# Nanobody variants against a bacterial RelE/ParE family toxin

The surface covered by the binder combined a helical face, neighbouring strands and a loop. It belonged to a bacterial RelE/ParE family toxin, the toxic partner of a type II toxin-antitoxin system. The binder was a 120-residue nanobody with three binding loops, CDR1, CDR2 and CDR3. All structures and effects on binding were computed, not measured.

Target sequence: MPKADPNQRPTAAKHKARRRSYRIELKPSAERDLAGLERRDLLRVARKIDGLADDPRPAGAEKLSGEDDLWRIRAGDFRIIYTIRDDVLLVLVVRVGHRREVYRKR

Starting nanobody: QVQLQESGGGLVQPGGSLRLSCAASGFRIEFHDMYWVRQAPEKGLEWVSTIKPFLGNTYYKDSVKGRFTVSRDNAKNTLYLQMNSLKPEDAAQYYCATEKYVGGEWKDYRGQGTQVTVSS

The two are predicted to dock like this:
Amino acid sequence: MPKADPNQRPTAAKHKARRRSYRIELKPSAERDLAGLERRDLLRVARKIDGLADDPRPAGAEKLSGEDDLWRIRAGDFRIIYTIRDDVLLVLVVRVGHRREVYRKR
Amino acid sequence: QVQLQESGGGLVQPGGSLRLSCAASGFRIEFHDMYWVRQAPEKGLEWVSTIKPFLGNTYYKDSVKGRFTVSRDNAKNTLYLQMNSLKPEDAAQYYCATEKYVGGEWKDYRGQGTQVTVSS
């Protein structure tokens, strides 16, 4: 297991010894999507989301055309839609859905 | 509206134990970094423990490692800190906290705290 990352500390006690580890944030829509998943699907999705902190552009990640900063990765039959803000080391998860149901552009 | 409310503090003897609770509302604690921090009189805020979102890996300040255990109950949306083998140096106001990215910046949230006093 990798060593504890200093980025795991809160702002009030924070130190700047950060290594390209991204912080993960969820839009309210993504929180609702995750809350609706059965446990085994949630675990599979959660492992993928957690991995984005260490590598926001893993193998299999696809940048989506037509939308700046949108990315997609797969977790089994589910897809995770997210944005990457390298300037603030942020991954913002926008949606999580079954591959046939994640295409809501509205 | 993000709200955090700590409870469970009190007076204990050295070597005693306490369990702190932090009831959260307005967000799901299982999807965010959650922290315990503390502040002793005339001192700054000090990080104590973190539980990561999702899989829930835990991290501790060296001086509490092995004595304190952070955990959560996702169904109750409640964070816990089990404190064993308490020492006088652990006496402080304890807060649960989180950080959220809102309006283009990171914002800190914490509750009002709960007091832990350790005296012989």

Residues were numbered sequentially along each chain, without an antibody numbering scheme. Every change was made in the binder, and each design was compared with the baseline, meaning the best design up to that point.

## Side chains across the binding loops

The first design changed Tyr101 to Ile in CDR3. The starting nanobody could not be placed reliably on the target, so the tyrosine had no assignable partners. When isoleucine was introduced, predicted binding was weakened. The placement stayed uncertain, leaving no structural explanation for the cost of removing the ring and hydroxyl.

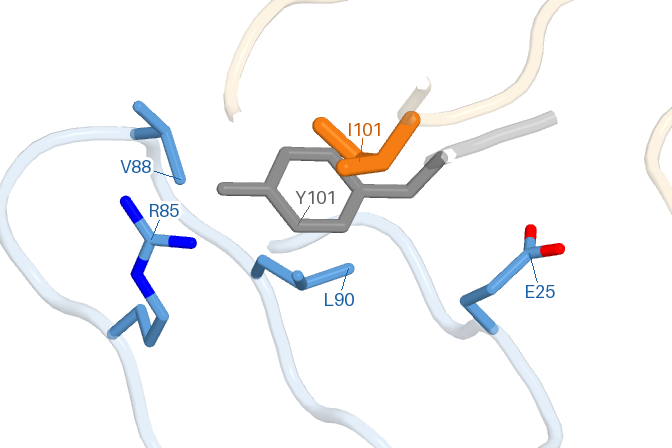
Binder change Tyr101 to Ile, with the old side chain in gray, the new one in orange, and target Glu25, Arg85, Val88 and Leu90 in blue. These views use one predicted model apiece and draw its polar contacts as dashes; only those that persist from model to model count as bonds in the text.

In CDR2, Lys52, whose partners were equally unknown, was changed to Gln. Per the model, this probably did not alter affinity, and the start remained the baseline. The complex was still poorly defined, but the result suggested that the lysine's charge contributed little.

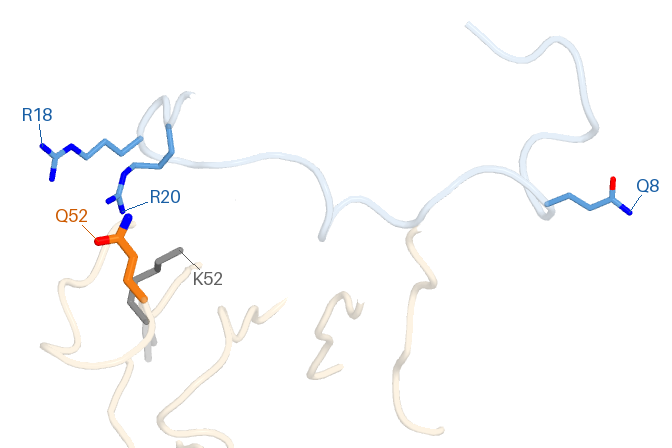
Binder change Lys52 to Gln, with target Gln8, Arg18 and Arg20.

The next design combined Phe27 to His, Phe31 to Thr and Tyr35 to Met in CDR1 with Tyr101 to Lys, all at positions without established contacts. Together they were a setback for predicted binding. No reliable arrangement emerged, and the loss could not be assigned to any one aromatic residue.

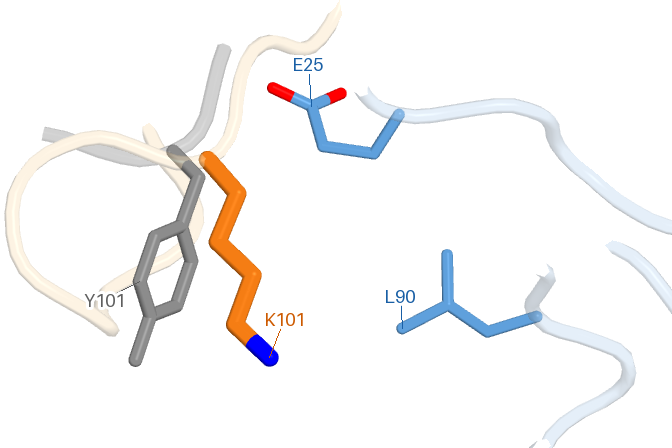
Binder change Tyr101 to Lys, with target Glu25 and Leu90 and the old binder laid onto the new pose.

Tyr101 to Lys was then made alone in the starting nanobody. With this change, modelled binding was again weakened. Contacts remained unresolved, but since neither a branched hydrophobic residue nor a flexible cation had matched tyrosine, its ring or hydroxyl probably mattered.

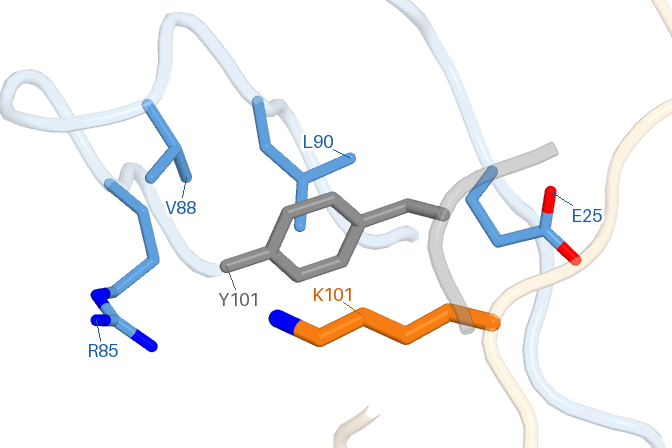
Binder change Tyr101 to Lys, with target Glu25, Arg85, Val88 and Leu90.

Arg28 to Asp reversed the charge of a CDR1 residue with no known partner. According to the model, it probably lowered affinity. Without a dependable complex, a charge effect could not be separated from an effect on loop shape.

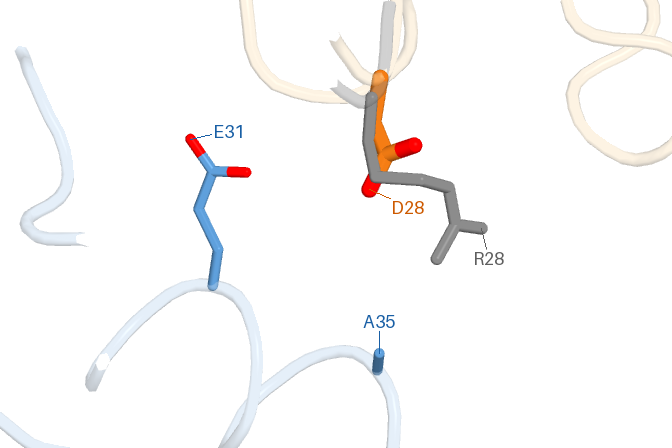
Binder change Arg28 to Asp, with target Glu31 and Ala35.

Phe31 to Ile exchanged a CDR1 ring of undetermined contacts for a smaller, branched side chain. It was a setback for computed binding, and the start was retained. Although the binder's position was still unclear, hydrophobic character alone seemed insufficient here.

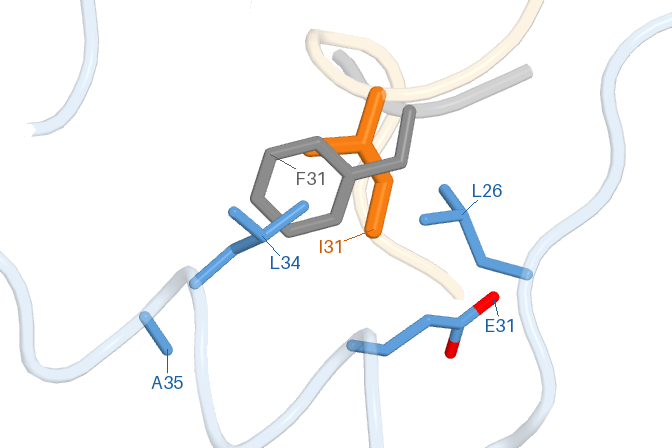
Binder change Phe31 to Ile, with target Leu26, Glu31, Leu34 and Ala35.

## CDR2, CDR1 and the helical face

Lys52, still without a defined partner, was changed to Arg. When this change was introduced, predicted binding improved, and the design became the baseline. The complex could now be modelled with confidence, and Arg52 formed a salt bridge with target Asp50. Because lysine had been no better than glutamine, the benefit probably came from arginine's reach and its flat guanidinium group, which pairs well with a carboxylate, more than from charge alone.

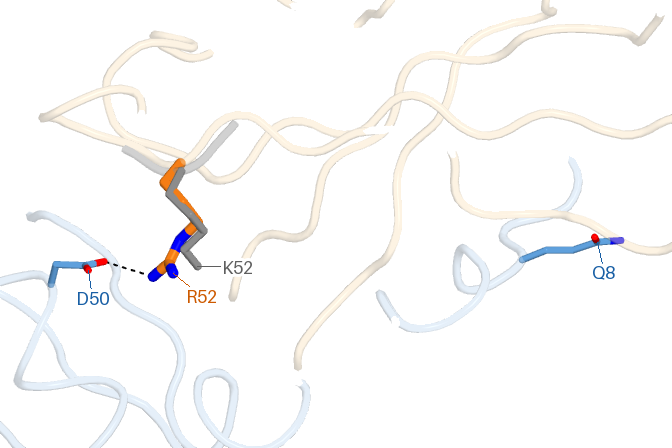
Binder change Lys52 to Arg, with target Gln8 and Asp50.

The adjacent Pro53, which had no consistent contact with the target, was changed to Leu. Per the model, this probably boosted affinity, and it was carried forward. Leu53 rested against target Ile24, while binder Tyr59 gained contact with target Arg18. The added hydrophobic packing was a likely cause, though releasing the proline's backbone constraint may also have helped.

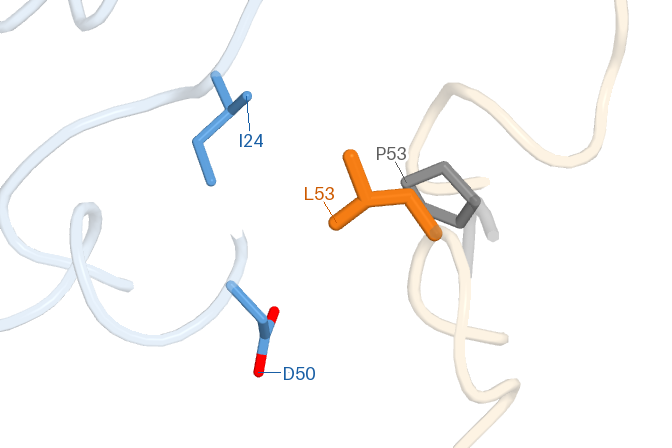
Binder change Pro53 to Leu, with target Ile24 and Asp50.

In CDR1, Glu30 likewise lacked a lasting partner and was changed to Phe. This was a large improvement for predicted binding and joined the baseline. Phe30 lay against target Leu42, while the salt bridges from binder Glu99 and Asp108 to target Lys14 disappeared. Covering a nonpolar part of the helix with a ring, in place of a carboxylate that prefers water, apparently outweighed those losses.

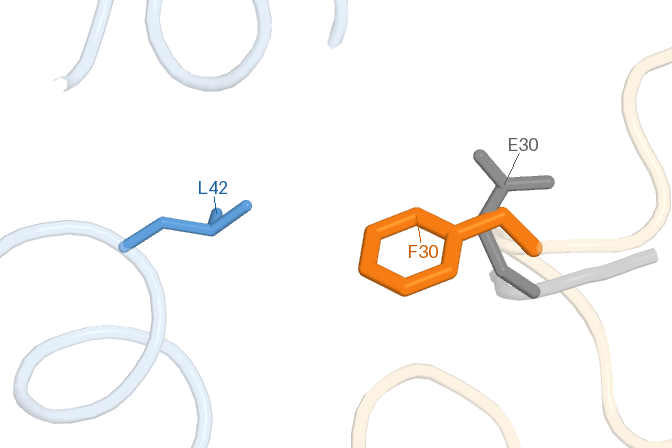
Binder change Glu30 to Phe, with target Leu42.

## Where the helices meet the strands

One design combined Phe31 to Arg, His32 to Asn, Tyr35 to Gln and Lys107 to Leu. Binder Phe31 had nestled among target Leu26, Glu31 and Leu34, His32 had grazed target Glu25 and Glu31, and the others had no regular partners. With these changes, modelled binding was greatly weakened. Arg31 retained only target Glu31, and the other new residues made no stable contact. Uncovering the target leucines was a plausible cause, although no change was isolated.

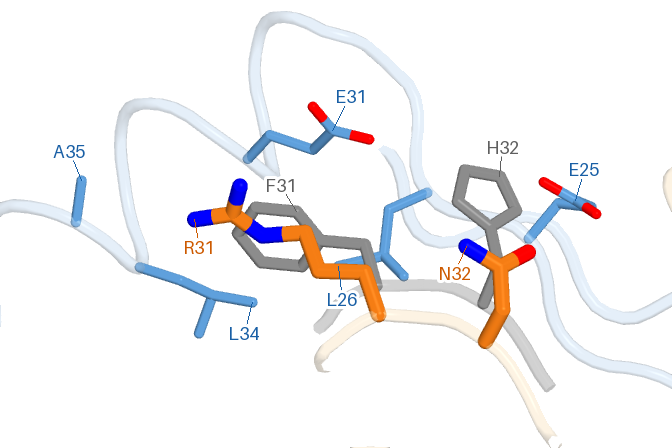
Binder changes Phe31 to Arg and His32 to Asn, with target Glu25, Leu26, Glu31 and Leu34.

Tyr101 was next changed to Arg. The tyrosine had made a backbone hydrogen bond to target Glu25 and leaned on that residue, Val88 and Leu90. The model indicated that the change probably lowered affinity sharply. Arg101 still touched target Val88 and Leu90, but lost Glu25 and sat near target Arg85, while binder Trp106 lost its hydrogen bond to the Val88 backbone. Charge repulsion probably added to the cost of removing tyrosine, which isoleucine and lysine had also incurred.

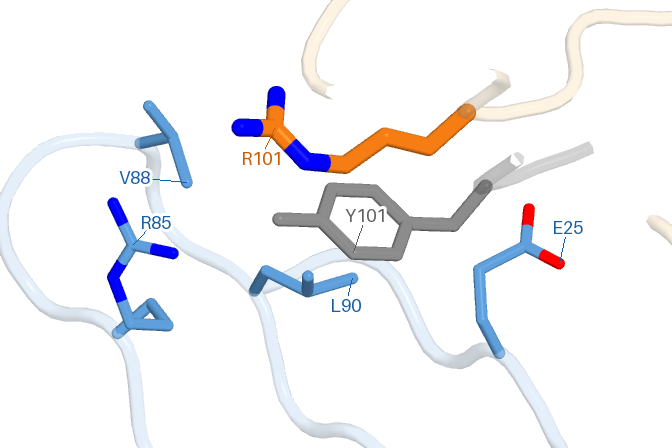
Binder change Tyr101 to Arg, with target Glu25, Arg85, Val88 and Leu90.

Another design combined Phe31 to Tyr, Phe54 to Leu, Trp106 to Gln and Asp108 to Thr. Phe31 had contacted target Leu26, Glu31 and Leu34, and Phe54 had covered target Leu26, Leu34, Ala46 and Ile49. Trp106 had lain against target Arg23 and Leu90 while bonding to the Val88 backbone, and Asp108 had touched target Pro10. The set was an improvement for predicted binding and became the baseline.

The binder shifted, with Tyr31 keeping the same partners, Leu54 keeping all but Leu26, and Thr108 making no persistent contact. Gln106 hydrogen-bonded to target Arg23 and the Val88 backbone. Binder Leu53 now reached target Leu26, and Leu55 reached target Ala46 and Asp50, although Tyr101 lost its packing against Glu25 and Val88. A better seating of CDR2 may have explained the gain, but no single change could be credited.

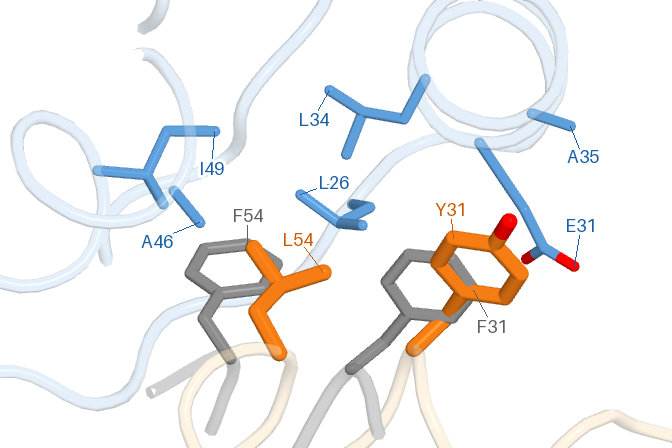
Binder changes Phe54 to Leu and Phe31 to Tyr, with target Leu26, Glu31, Leu34, Ala46 and Ile49.

## Around target Arg23

Glu99 in CDR3 was changed to Ile. It had engaged target Arg23 through a salt bridge, packing and a backbone hydrogen bond. When isoleucine was introduced, predicted binding was essentially unchanged, and the baseline stood. Ile99 kept all but the salt bridge, and in a shifted pose binder Trp47, Gln106 and Thr108 gained packing with target Ala4, Val88 and Met1, respectively. Either the charge pair was worth little or these contacts offset its loss.

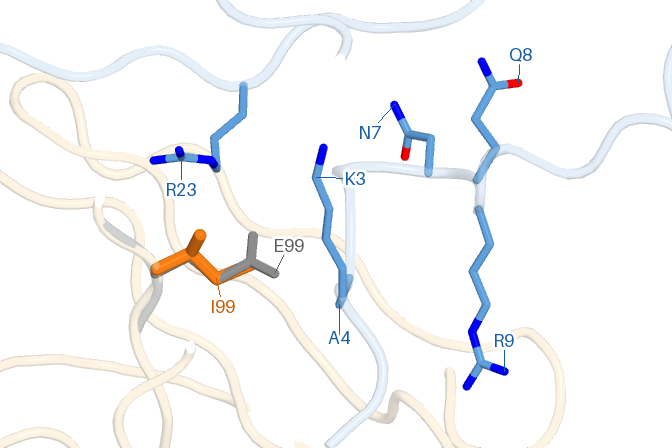
Binder change Glu99 to Ile, with target Lys3, Ala4, Asn7, Gln8, Arg9 and Arg23.

Tyr35, which only brushed target Arg23, was changed to His. Per the model, this probably did not alter affinity, and it was not kept. His35 had no consistent partner. As the binder moved, its His32 gained a hydrogen bond to target Glu31, while Glu99 lost its salt bridge and backbone bond to Arg23. These polar exchanges may have roughly cancelled.

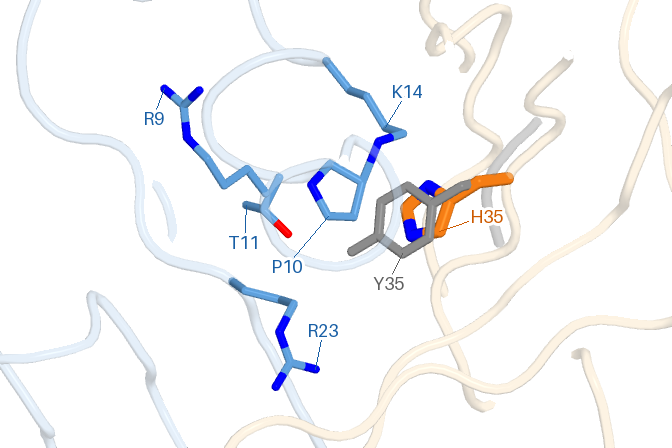
Binder change Tyr35 to His, with target Arg9, Pro10, Thr11, Lys14 and Arg23.

## The centre and rim of the interface

Tyr31 to Lys, Tyr35 to Trp, Arg52 to Gln and Asn57 to Asp were made together. Tyr31 had covered target Leu26, Glu31 and Leu34, Tyr35 had skimmed target Arg23, and Arg52 and Asn57 had both bonded to target Asp50. The combination was a large setback for predicted binding, and the binder could no longer be placed reliably. Losing the ring, removing the salt bridge and setting an acid near Asp50 could each have contributed.

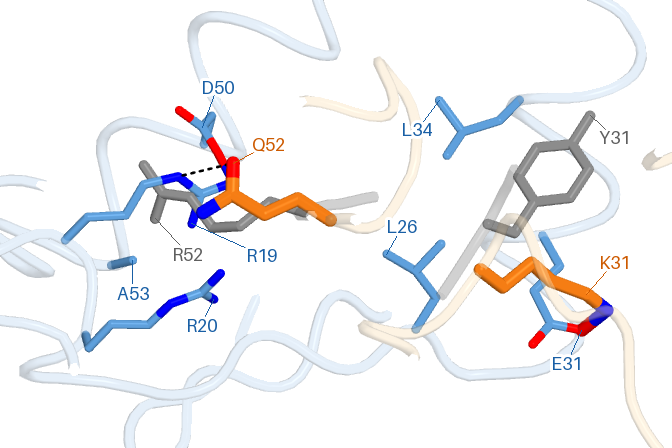
Binder changes Tyr31 to Lys and Arg52 to Gln, with target residues including Leu26, Glu31, Leu34 and Asp50.

Thr108, which had no stable partner, was changed to Glu. With glutamate in place, computed binding stayed about the same, so threonine was retained. Glu108 also made no lasting contact, which probably explained the tolerance. The pose shifted, adding a hydrogen bond from binder His32 to target Glu31 and contact between binder Trp47 and target Pro10, while Asn57 lost its bond to target Asp50.

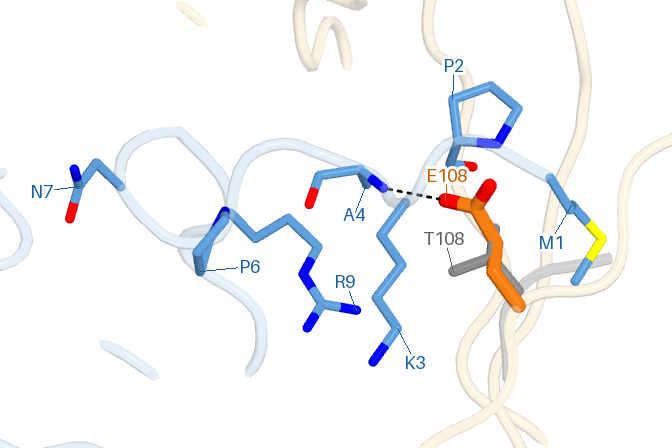
Binder change Thr108 to Glu, with target residues including Met1, Lys3, Asn7 and Arg9.

A further design combined Phe30 to Leu, Tyr31 to Met, Leu55 to Phe and Tyr101 to Phe. On the target, Phe30 had touched Leu42, Tyr31 had covered Leu26, Glu31 and Leu34, and Leu55 had met Ala46, Arg47 and Asp50. Tyr101 had bonded to target Glu25 and Arg85 and rested on Leu90. According to the model, the set probably lowered affinity.

Met31 and Phe55 kept their predecessors' partners, but Leu30 no longer reached Leu42. Phe101 kept the backbone bond to Glu25 and lay against Arg85, Val88 and Leu90, without the hydrogen bond to Arg85. In the shifted pose, binder Leu54 gained target Leu26, Glu99 lost its backbone bond and packing with target Arg23, and Gln106 lost its bond to Val88. The shorter side chain at 30 and the missing hydroxyl at 101 were plausible causes, though neither was tested alone.

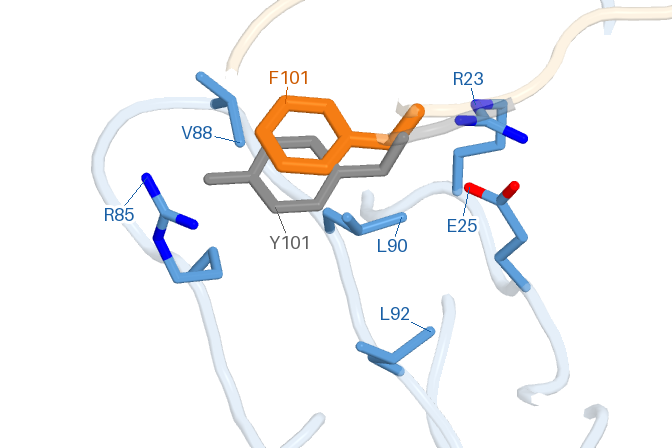
Binder change Tyr101 to Phe, with target Arg23, Glu25, Arg85, Val88, Leu90 and Leu92.

## The interface as a whole

The best design carried Glu30 to Phe, Phe31 to Tyr, Lys52 to Arg, Pro53 to Leu, Phe54 to Leu, Trp106 to Gln and Asp108 to Thr. Its interface was modelled with confidence, and its predicted binding was far better than that of the start.

Best design: QVQLQESGGGLVQPGGSLRLSCAASGFRIFYHDMYWVRQAPEKGLEWVSTIRLLLGNTYYKDSVKGRFTVSRDNAKNTLYLQMNSLKPEDAAQYYCATEKYVGGEQKTYRGQGTQVTVSS

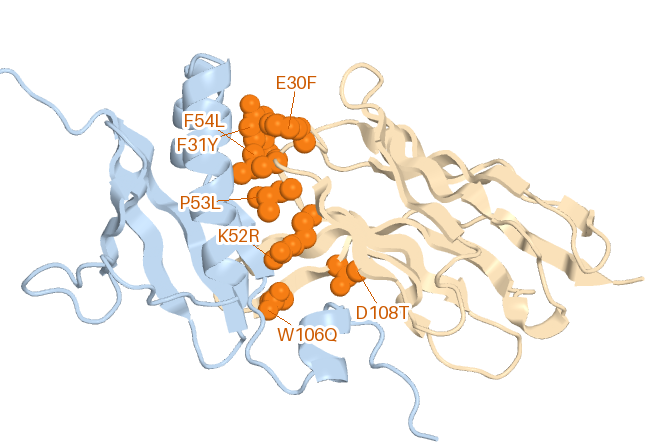
The whole final complex, with the target in pale blue, the binder in pale orange and side chains differing from the start as orange spheres.

The predictions favored hydrophobic cover for the target's helices and adjoining strand. This came from phenylalanine at binder position 30 against target Leu42, an aromatic ring at 31 over target Leu26 and Leu34, and leucines at 53 to 55 spanning target Ile24, Ala46 and Ile49. Beside this patch, target Asp50 was best served by arginine at binder position 52, with Asn57 adding a hydrogen bond. On the strands, the preferred residue at binder position 101 was tyrosine, able both to cover target Leu90 and to bond with Arg85, while Gln106 supplied further hydrogen bonds.

Binder positions 35, 99 and 108 tolerated the single changes tried. The predictions disfavored replacing the rings at 30, 31 or 101 with aliphatic or charged side chains, especially a cation near target Arg85. They also disfavored aspartate at binder position 28, for reasons the structures did not resolve.